We start with an antibody Fv whose target is a bacterial protein containing the N-terminal domain of HsdR, a type I restriction enzyme subunit.

Target sequence: MIEIVEKDTIFYENITRGIENNLISFSEDGNRIVYNCSRNYSTSFKNPEEKVRASYFVELVLDYLYPKEKIDIEVKVERRTPDDRADIVVYEDEKLKSPFLVVETKKMNFRF

Starting design: VH: EVQLVESGGGLVQPGGSLRLSCAASGFTNILLAMHWVRQAPGKGLEWVAKIYPDNGRTYYADSVKGRFTISADTSKNTAYLQMNSLRAEDTAVYYCSRETQLQGNSVFKYWGQGTLVTVSS VL: DIQMTQSPSSLSASVGDRVTITCRASQDISNYLAWYQQKPGKAPKLLIYSASSLQSGVPSRFSGSRSGTDFTLTISSLQPEDFATYYCQQQYDGRVFTFGQGTKVEIK

Backbone model:
């Protein structure tokens, strides 16, 4: 049983909104998350930092009203060193060719 | 092994109160809701209430709002349904379920055996 | 509120018959629909999720399909053990779940 600490409450509230709106889902054992964005991106949910990314994805769709079809997760950044990845990219359209906004949850950065 | 066990059902007079319990075991995902679903004799399934144990957010069917309260104790992996101001139409078998997700769809894969609540004078 | 209208409310059929049960949603719910079977005195059993995906252990004679807001459960060759009541359930609105009113299938 994962114990929930008080400071994590806001992230779990956003995760609940994501579940309710069919934006994210979990494997039966809860160890993997699936982002229902431009694609069904699945990754481990064992890392505490993943709840932060999930929370921001939900906010981008529900609070900032970006269409989920224009969002991708864990995107390789070609202009940077190997293994450099953007946590979340919002594109100008559903073809996913023109980035509009880049979010890096560890750095809390937005890029246009 | 996944198990859900309801308890607390019985005979109660109209206007009375009863508290149901749902003990869950074998579930590792605490982010999904615990639900109560009821079925009156000879009738269909009716969703009653749910709670997200990780943040306490609750939702109720209109038929029970203001009379029923769902709660959870995450340390005991148990959900409760406090039923007040009971009416004859609340007579039903009460099932609990832990929400499960399959291909992003929330379903009731696991059900308890049900506990019978009879509201009669 | 999303309403689920199930038809027929009951039917009788012979072993071997093809049986079709329909559920109509009051709005678009994408593929967020499940089908359940319930035998007398038992808890419901999940048959189909995501409108058309067969749950593990469910016989292949069961199938589900979607056309717009119309959803269909089909039993291709009815068996004696299929005597039950069948319910559809939407989960498109993740806050409030809705069941159809049920279809009772009787074997003649």

Every structure and outcome here is computed, and none has been measured. Numbering runs sequentially along each chain rather than following an antibody scheme. Binder residues carry VH or VL, and residues without a prefix belong to the target.

The Fv sits across a helix and a neighboring strand and loop. CDR-H2 faces the helix at Y12, E13, T16 and E20, while CDR-H1 reaches from Y12 and I19 over to D29. CDR-H3 lies along S25, F26 and E28, and VL meets E20 and N22. Each round makes one or more swaps in the parent sequence, meaning the best design so far, and is judged against it.

## Round 1: VH 52 and 55

Does VH Y52E + N55Q affect binding? It seems to: predicted binding weakens sharply.

In the parent, VH Y52 rests against T16 and E20, while VH N55 touches E13 and hydrogen-bonds to T16. The variant has no reliable pose, so we cannot read its contacts. Glutamate would remove a ring and bring negative charge toward E20, a plausible problem, but this round cannot separate the swaps. Neither is kept.

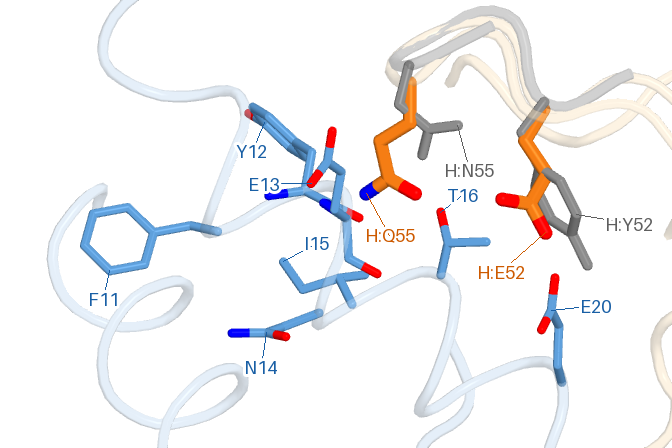
VH Y52E + N55Q laid onto the parent's pose near E13, T16 and E20, with old side chains gray, new ones orange and target residues blue. Here and below, any dashes link polar atoms that lie close in one sampled model; the text counts only contacts that most of the models share.

## Round 2: VH 100

What is the predicted effect of VH T100H? Negative.

This CDR-H3 threonine lies against E28, and histidine does the same. Elsewhere, VH R57 picks up a salt bridge to E20. The contacts do not explain the decline, and they remind us that an added salt bridge need not mean a better design. Threonine stays.

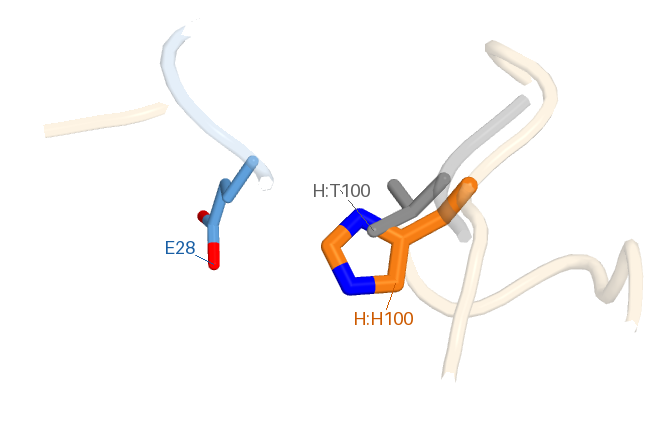
VH T100H beside E28.

## Round 3: VL 96

How does predicted affinity change with VL V96I? It holds steady.

Neither valine nor isoleucine at this CDR-L3 position makes lasting contact with the target. The extra carbon presumably has nothing there to grip, and the parent sequence is unchanged.

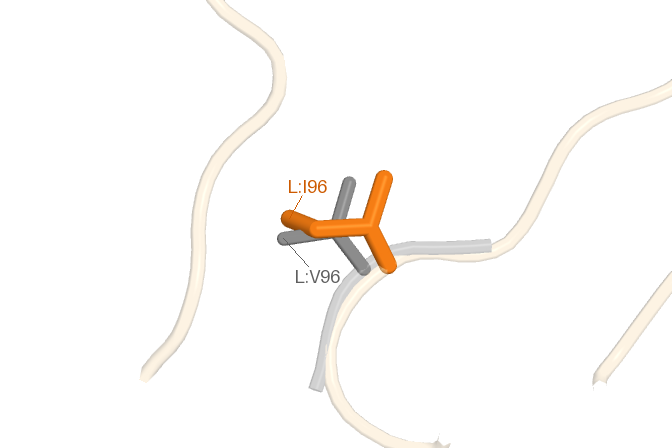
VL V96I, with no target residue near enough to be drawn.

## Round 4: VH 52

Does VH Y52E by itself alter binding? Apparently so: modelled binding is far weaker.

Again no dependable pose emerges, so this swap is enough to produce a loss like that in round 1, and VH N55Q remains unjudged. Tyrosine offers T16 and E20 a broad, uncharged surface. Glutamate probably costs that packing and adds repulsion from E20. We keep tyrosine.

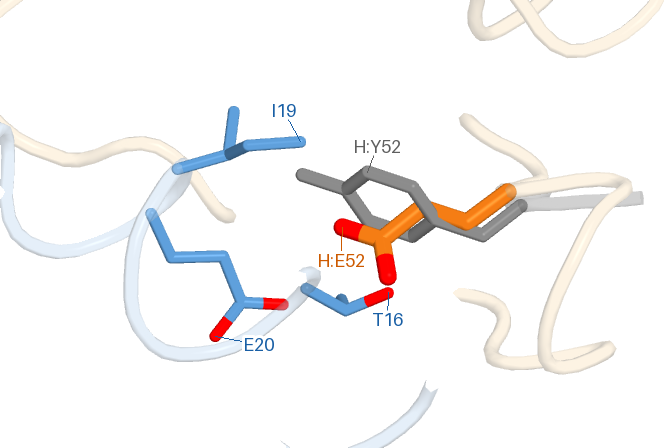
VH Y52E laid onto the parent's pose, with T16, I19 and E20.

## Round 5: VH 31

What is VH L31V expected to do for binding? Nothing.

Leucine in CDR-H1 nestles against the aromatic rings of Y12, F26 and F45. Valine keeps Y12 and F26, lets go of F45, and meets I15 and I19. Meanwhile VH I30 reaches Y12 and VH L102 reaches E28. This greasy patch seems to accept either hydrophobic shape, with some contacts traded for others. With no gain, leucine remains.

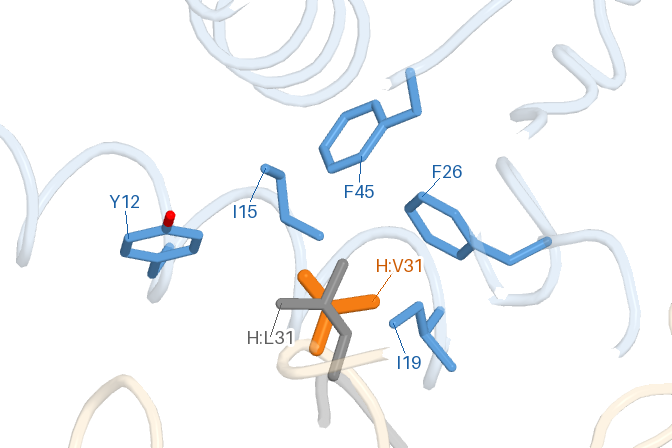
VH L31V among Y12, I15, I19, F26 and F45.

## Round 6: VH 54

What happens to predicted affinity with VH D54F? It rises.

Aspartate in CDR-H2 sits against Y12, placing a charge by an aromatic ring and close to the acidic E13. Phenylalanine also contacts Y12, and VH R57 gains a salt bridge to E13. A nonpolar ring is likely the better partner for tyrosine, and removing the acid may make E13 easier to approach. VH D54F joins the parent sequence.

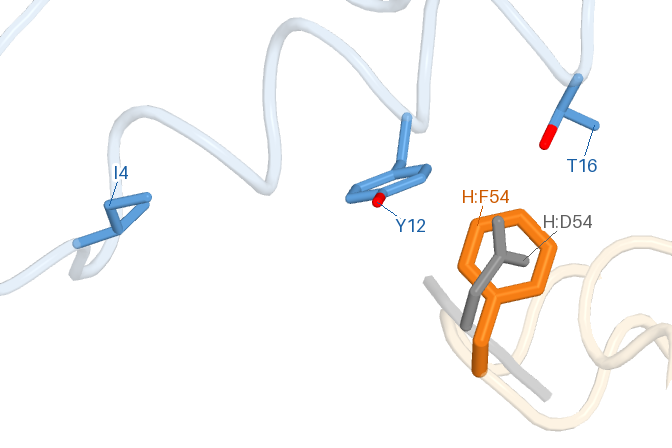
VH D54F with I4, Y12 and T16.

## Round 7: VH 32 and 55

Would VH L32I + N55R make a difference to binding? It seems so: predicted binding weakens.

VH L32 packs against I19, which isoleucine only grazes. VH N55 gives up its hydrogen bond to T16, and the arginine pairs with E13 instead. The new salt bridge may not repay the looser packing and lost bond, though we cannot divide the cost between the swaps. Both are dropped.

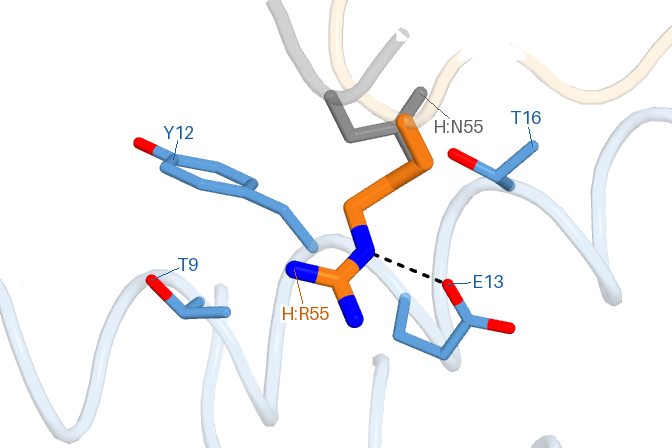
VH N55R near T9, Y12, E13 and T16.

## Round 8: VH 101 and 103

How would you sum up the computed effect of VH Q101L + Q103N? Strongly negative.

VH Q101 lies on S25 and hydrogen-bonds to the backbone of F26. Leucine touches I19, S25 and F26, but its side chain cannot form that bond. VH 103 has no stable target contact as either residue. The VH L32 contact with I19 and the VH N55 bond to T16 also disappear.

The likeliest reading is that the strand's backbone needs a polar partner, although an effect of VH Q103N on loop shape cannot be excluded. The parent stands.

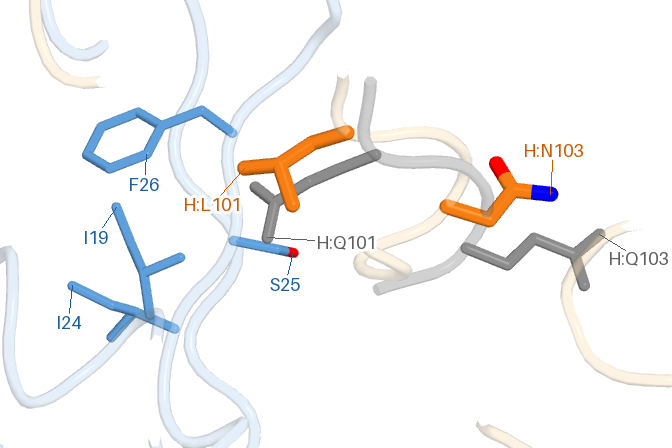
VH Q101L + Q103N with I19, I24, S25 and F26.

## Round 9: VH 29 and VL 91

Which way does predicted affinity move with VH N29Y + VL Q91N? It falls.

In this parent, VH N29 hydrogen-bonds to the backbone of S27 and rests on G30. Tyrosine merely brushes E28, D29 and G30, and neighboring VH T28 loses its bond to the D29 backbone. VL 91 skims N22 before and after. The visible damage is in CDR-H1, suggesting that the ring fits this loop poorly, but the swaps are not tested apart. The pair is set aside.

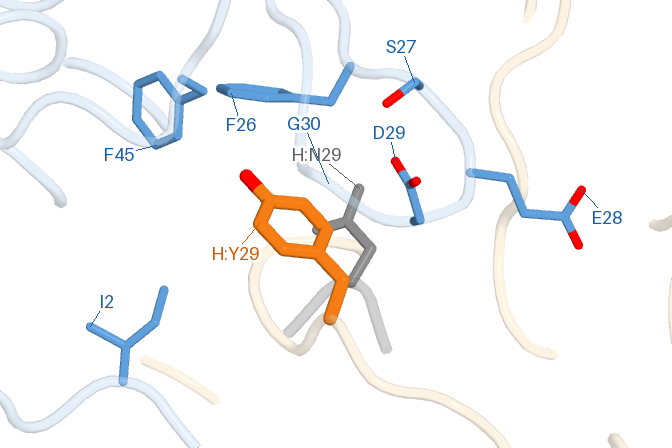
VH N29Y beside the target segment from F26 to G30.

## Round 10: VH 52

With VH F54 in place, does VH Y52E affect binding? It appears to: predicted binding drops steeply.

The parent's tyrosine still covers T16 and E20, and the glutamate variant again yields no trustworthy pose. An aromatic ring at VH 54 apparently cannot make up for an acid at VH 52. Tyrosine is retained.

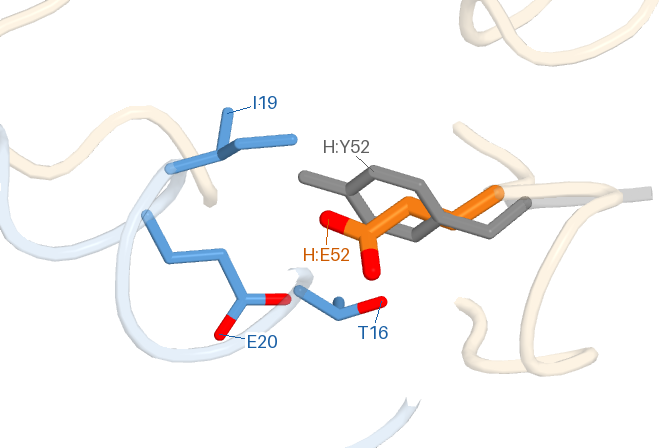
VH Y52E placed on the parent's pose beside T16, I19 and E20.

## Round 11: VH 30 and VL 91

What is the modelled effect of VH I30S + VL Q91N? Positive.

VH I30 has no lasting contact with the target. Serine engages its N-terminal stretch, packing against I4 and hydrogen-bonding to the I2 backbone through both its side chain and its own backbone. VL N91, like the glutamine, only grazes N22.

The surrounding contacts rearrange too. VH T28 trades its bond to the D29 backbone for bonds to the backbones of I2 and E28, VH N29 moves from G30 to I2, and VH L32 leaves I19. A small polar residue plausibly lets the backbones draw close enough to pair. That points toward the serine, but it is never tested alone, so the credit belongs to the pair. Both swaps enter the parent sequence.

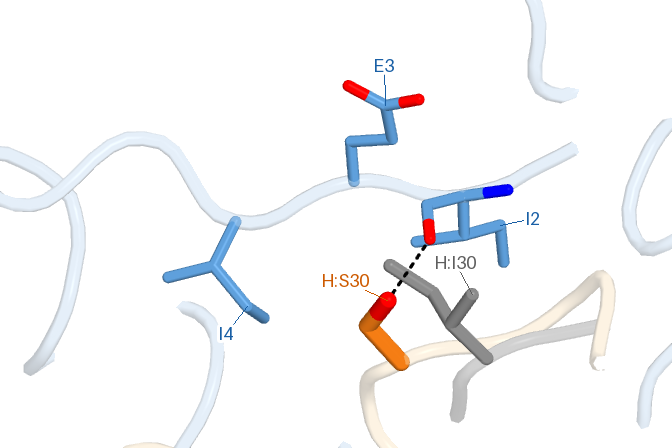
VH I30S with I2, E3 and I4.

## Round 12: VH 52 and 57

What does VH Y52F + R57T do to predicted affinity? It falls a long way.

By now VH Y52 hydrogen-bonds to E20 as well as packing there, and VH R57 bonds to T16 and forms a salt bridge with E20. Phenylalanine, lacking the hydroxyl, rests on T16 and I19, while threonine simply touches T16. CDR-H1 also slips from I2 back toward S27, D29 and G30. Taking these polar partners from E20 probably matters, though each swap's share is unknown. Neither is adopted.

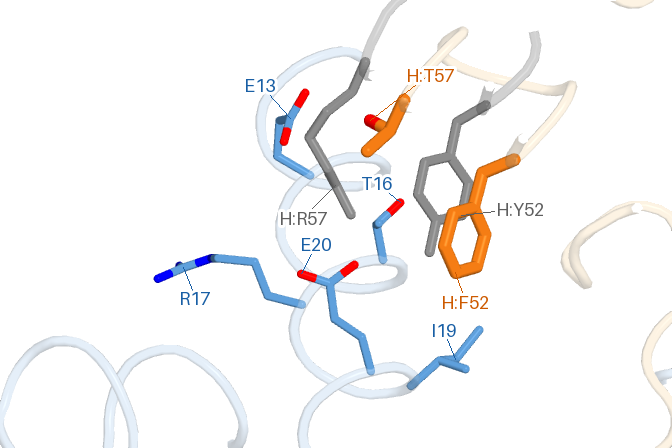
VH Y52F + R57T along the helix at E13, T16, R17, I19 and E20.

## Round 13: VH 100

Does VH T100H affect binding in the current parent? It doesn't appear to: the prediction is about the same.

Histidine keeps threonine's packing against E28 and now adds a hydrogen bond to it. That bond may offset whatever histidine costs in round 2, so a swap's effect can depend on its surroundings. It helps in neither setting, and threonine stays.

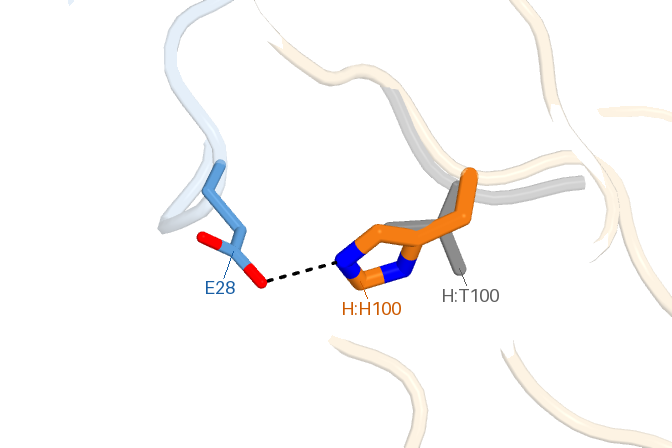
VH T100H next to E28.

## Round 14: VH 29 and 59

How does VH N29I + Y59N come out for predicted binding? Weaker.

VH N29 rests on I2, whereas isoleucine finds no steady partner, and VH T28 loses its contacts with I2, E28 and D29. At VH 59, asparagine preserves tyrosine's hydrogen bond to E20 but not its packing. New polar contacts do appear: VH K50 with E20, VH N55 with T16 and VH R57 with E13. They seem insufficient to replace the CDR-H1 contacts and the ring, and the parent is kept.

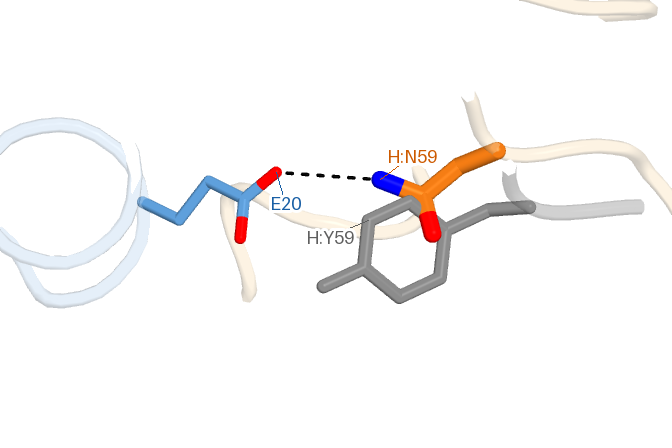
VH Y59N beside E20.

## Round 15: VH 57 and 109

How does predicted affinity respond to VH R57K + K109A? It drops sharply.

Lysine at VH 57 keeps the salt bridge to E20 but loses arginine's bond to T16. Alanine at VH 109 gives up CDR-H3's salt bridge to E28. The pose shifts: CDR-H1 releases I2, VH N29 returns to S27 and G30, and VH L32 regains I19. Weakening separate anchors together may be what lets the Fv slide. Neither swap carries forward.

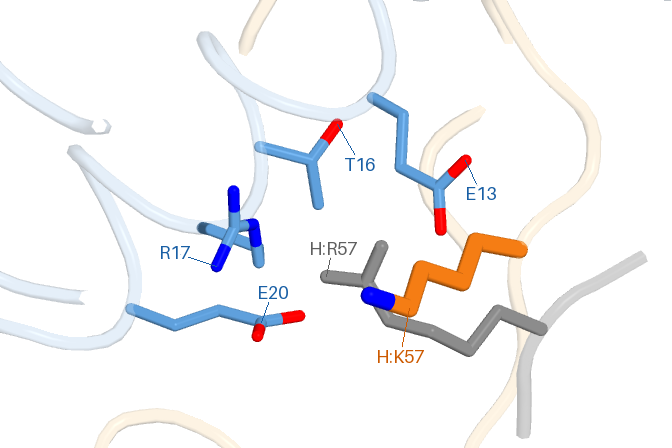
VH R57K with E13, T16, R17 and E20.

## Round 16: VH 57 and VL 32

Does VH R57K + VL Y32L change binding? It seems to: computed binding weakens.

Once more lysine holds E20 without bonding to T16, and VH F54 loses touch with T16 too. In CDR-L1, leucine packs against N22 as tyrosine does. Arginine's broad, branched tip may span T16 and E20 in a way lysine cannot. The milder loss here hints that VH K109A contributes in round 15, but VH R57K is never tried alone. The parent holds.

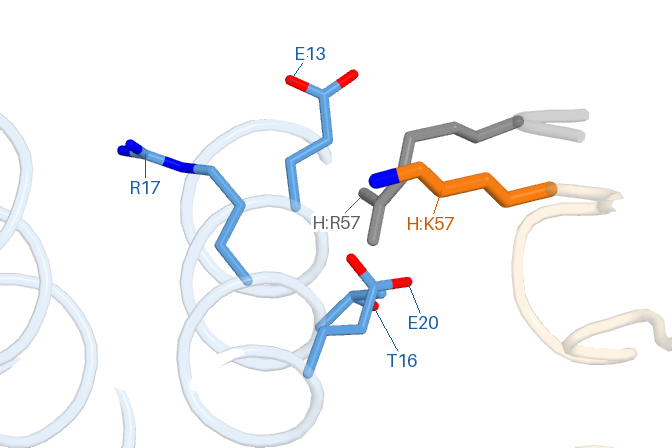
VH R57K near E13, T16, R17 and E20.

## Round 17: VL 95

What is the predicted effect of VL R95L, in brief? Strongly negative.

This CDR-L3 arginine lies against E20, and with leucine no credible pose is found. Although the parent shows no salt bridge here, positive charge beside E20 may still help, or arginine may support the loop's shape. The contacts cannot settle which. Arginine stays.

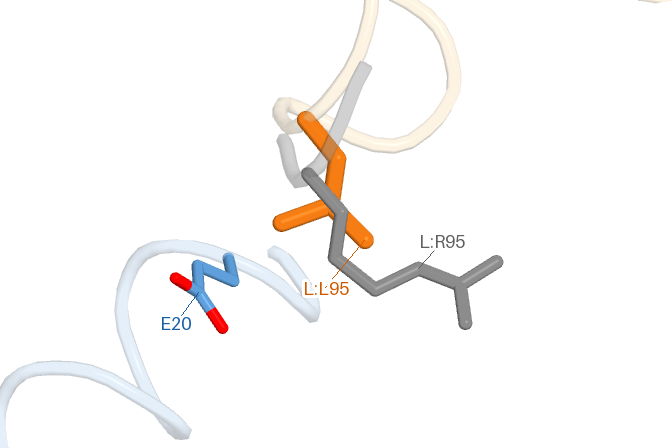
VL R95L beside E20.

## What the target asks of a binder

The best design overall comes from round 11 and carries VH I30S + D54F and VL Q91N. It is predicted to bind far better than the start, with moderate confidence in the modelled interface.

Final design: VH: EVQLVESGGGLVQPGGSLRLSCAASGFTNSLLAMHWVRQAPGKGLEWVAKIYPFNGRTYYADSVKGRFTISADTSKNTAYLQMNSLRAEDTAVYYCSRETQLQGNSVFKYWGQGTLVTVSS VL: DIQMTQSPSSLSASVGDRVTITCRASQDISNYLAWYQQKPGKAPKLLIYSASSLQSGVPSRFSGSRSGTDFTLTISSLQPEDFATYYCQQNYDGRVFTFGQGTKVEIK

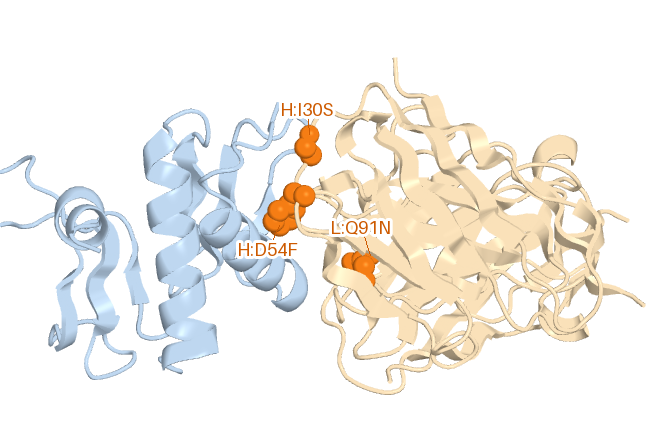
The whole final complex, with the target pale blue, the binder pale orange and side chains that differ from the start as orange spheres.

Around E20, the predictions favor hydrogen-bonding rings and positive charge: VH Y52, VH Y59, VH R57 and VL R95, supported by the backbone of VL G94. Near Y12 they favor nonpolar side chains, with leucine or valine at VH 31 and phenylalanine at VH 54, which in the final model spans I4, T9, Y12, E13 and T16.

The target's exposed backbone appears to want polar partners: VH T28 and VH S30 at I2, helped by VH N29 alongside, and VH Q101 at F26. VH K109 supplies a positive charge for E28. Several of these preferences rest on paired swaps and are correspondingly less certain.

The predictions argue most clearly against glutamate at VH 52 and leucine at VL 95. More tentatively, they discourage bulky or greasy replacements at VH 29 and trading hydrogen bonds to T16 or F26 for extra packing or a salt bridge elsewhere.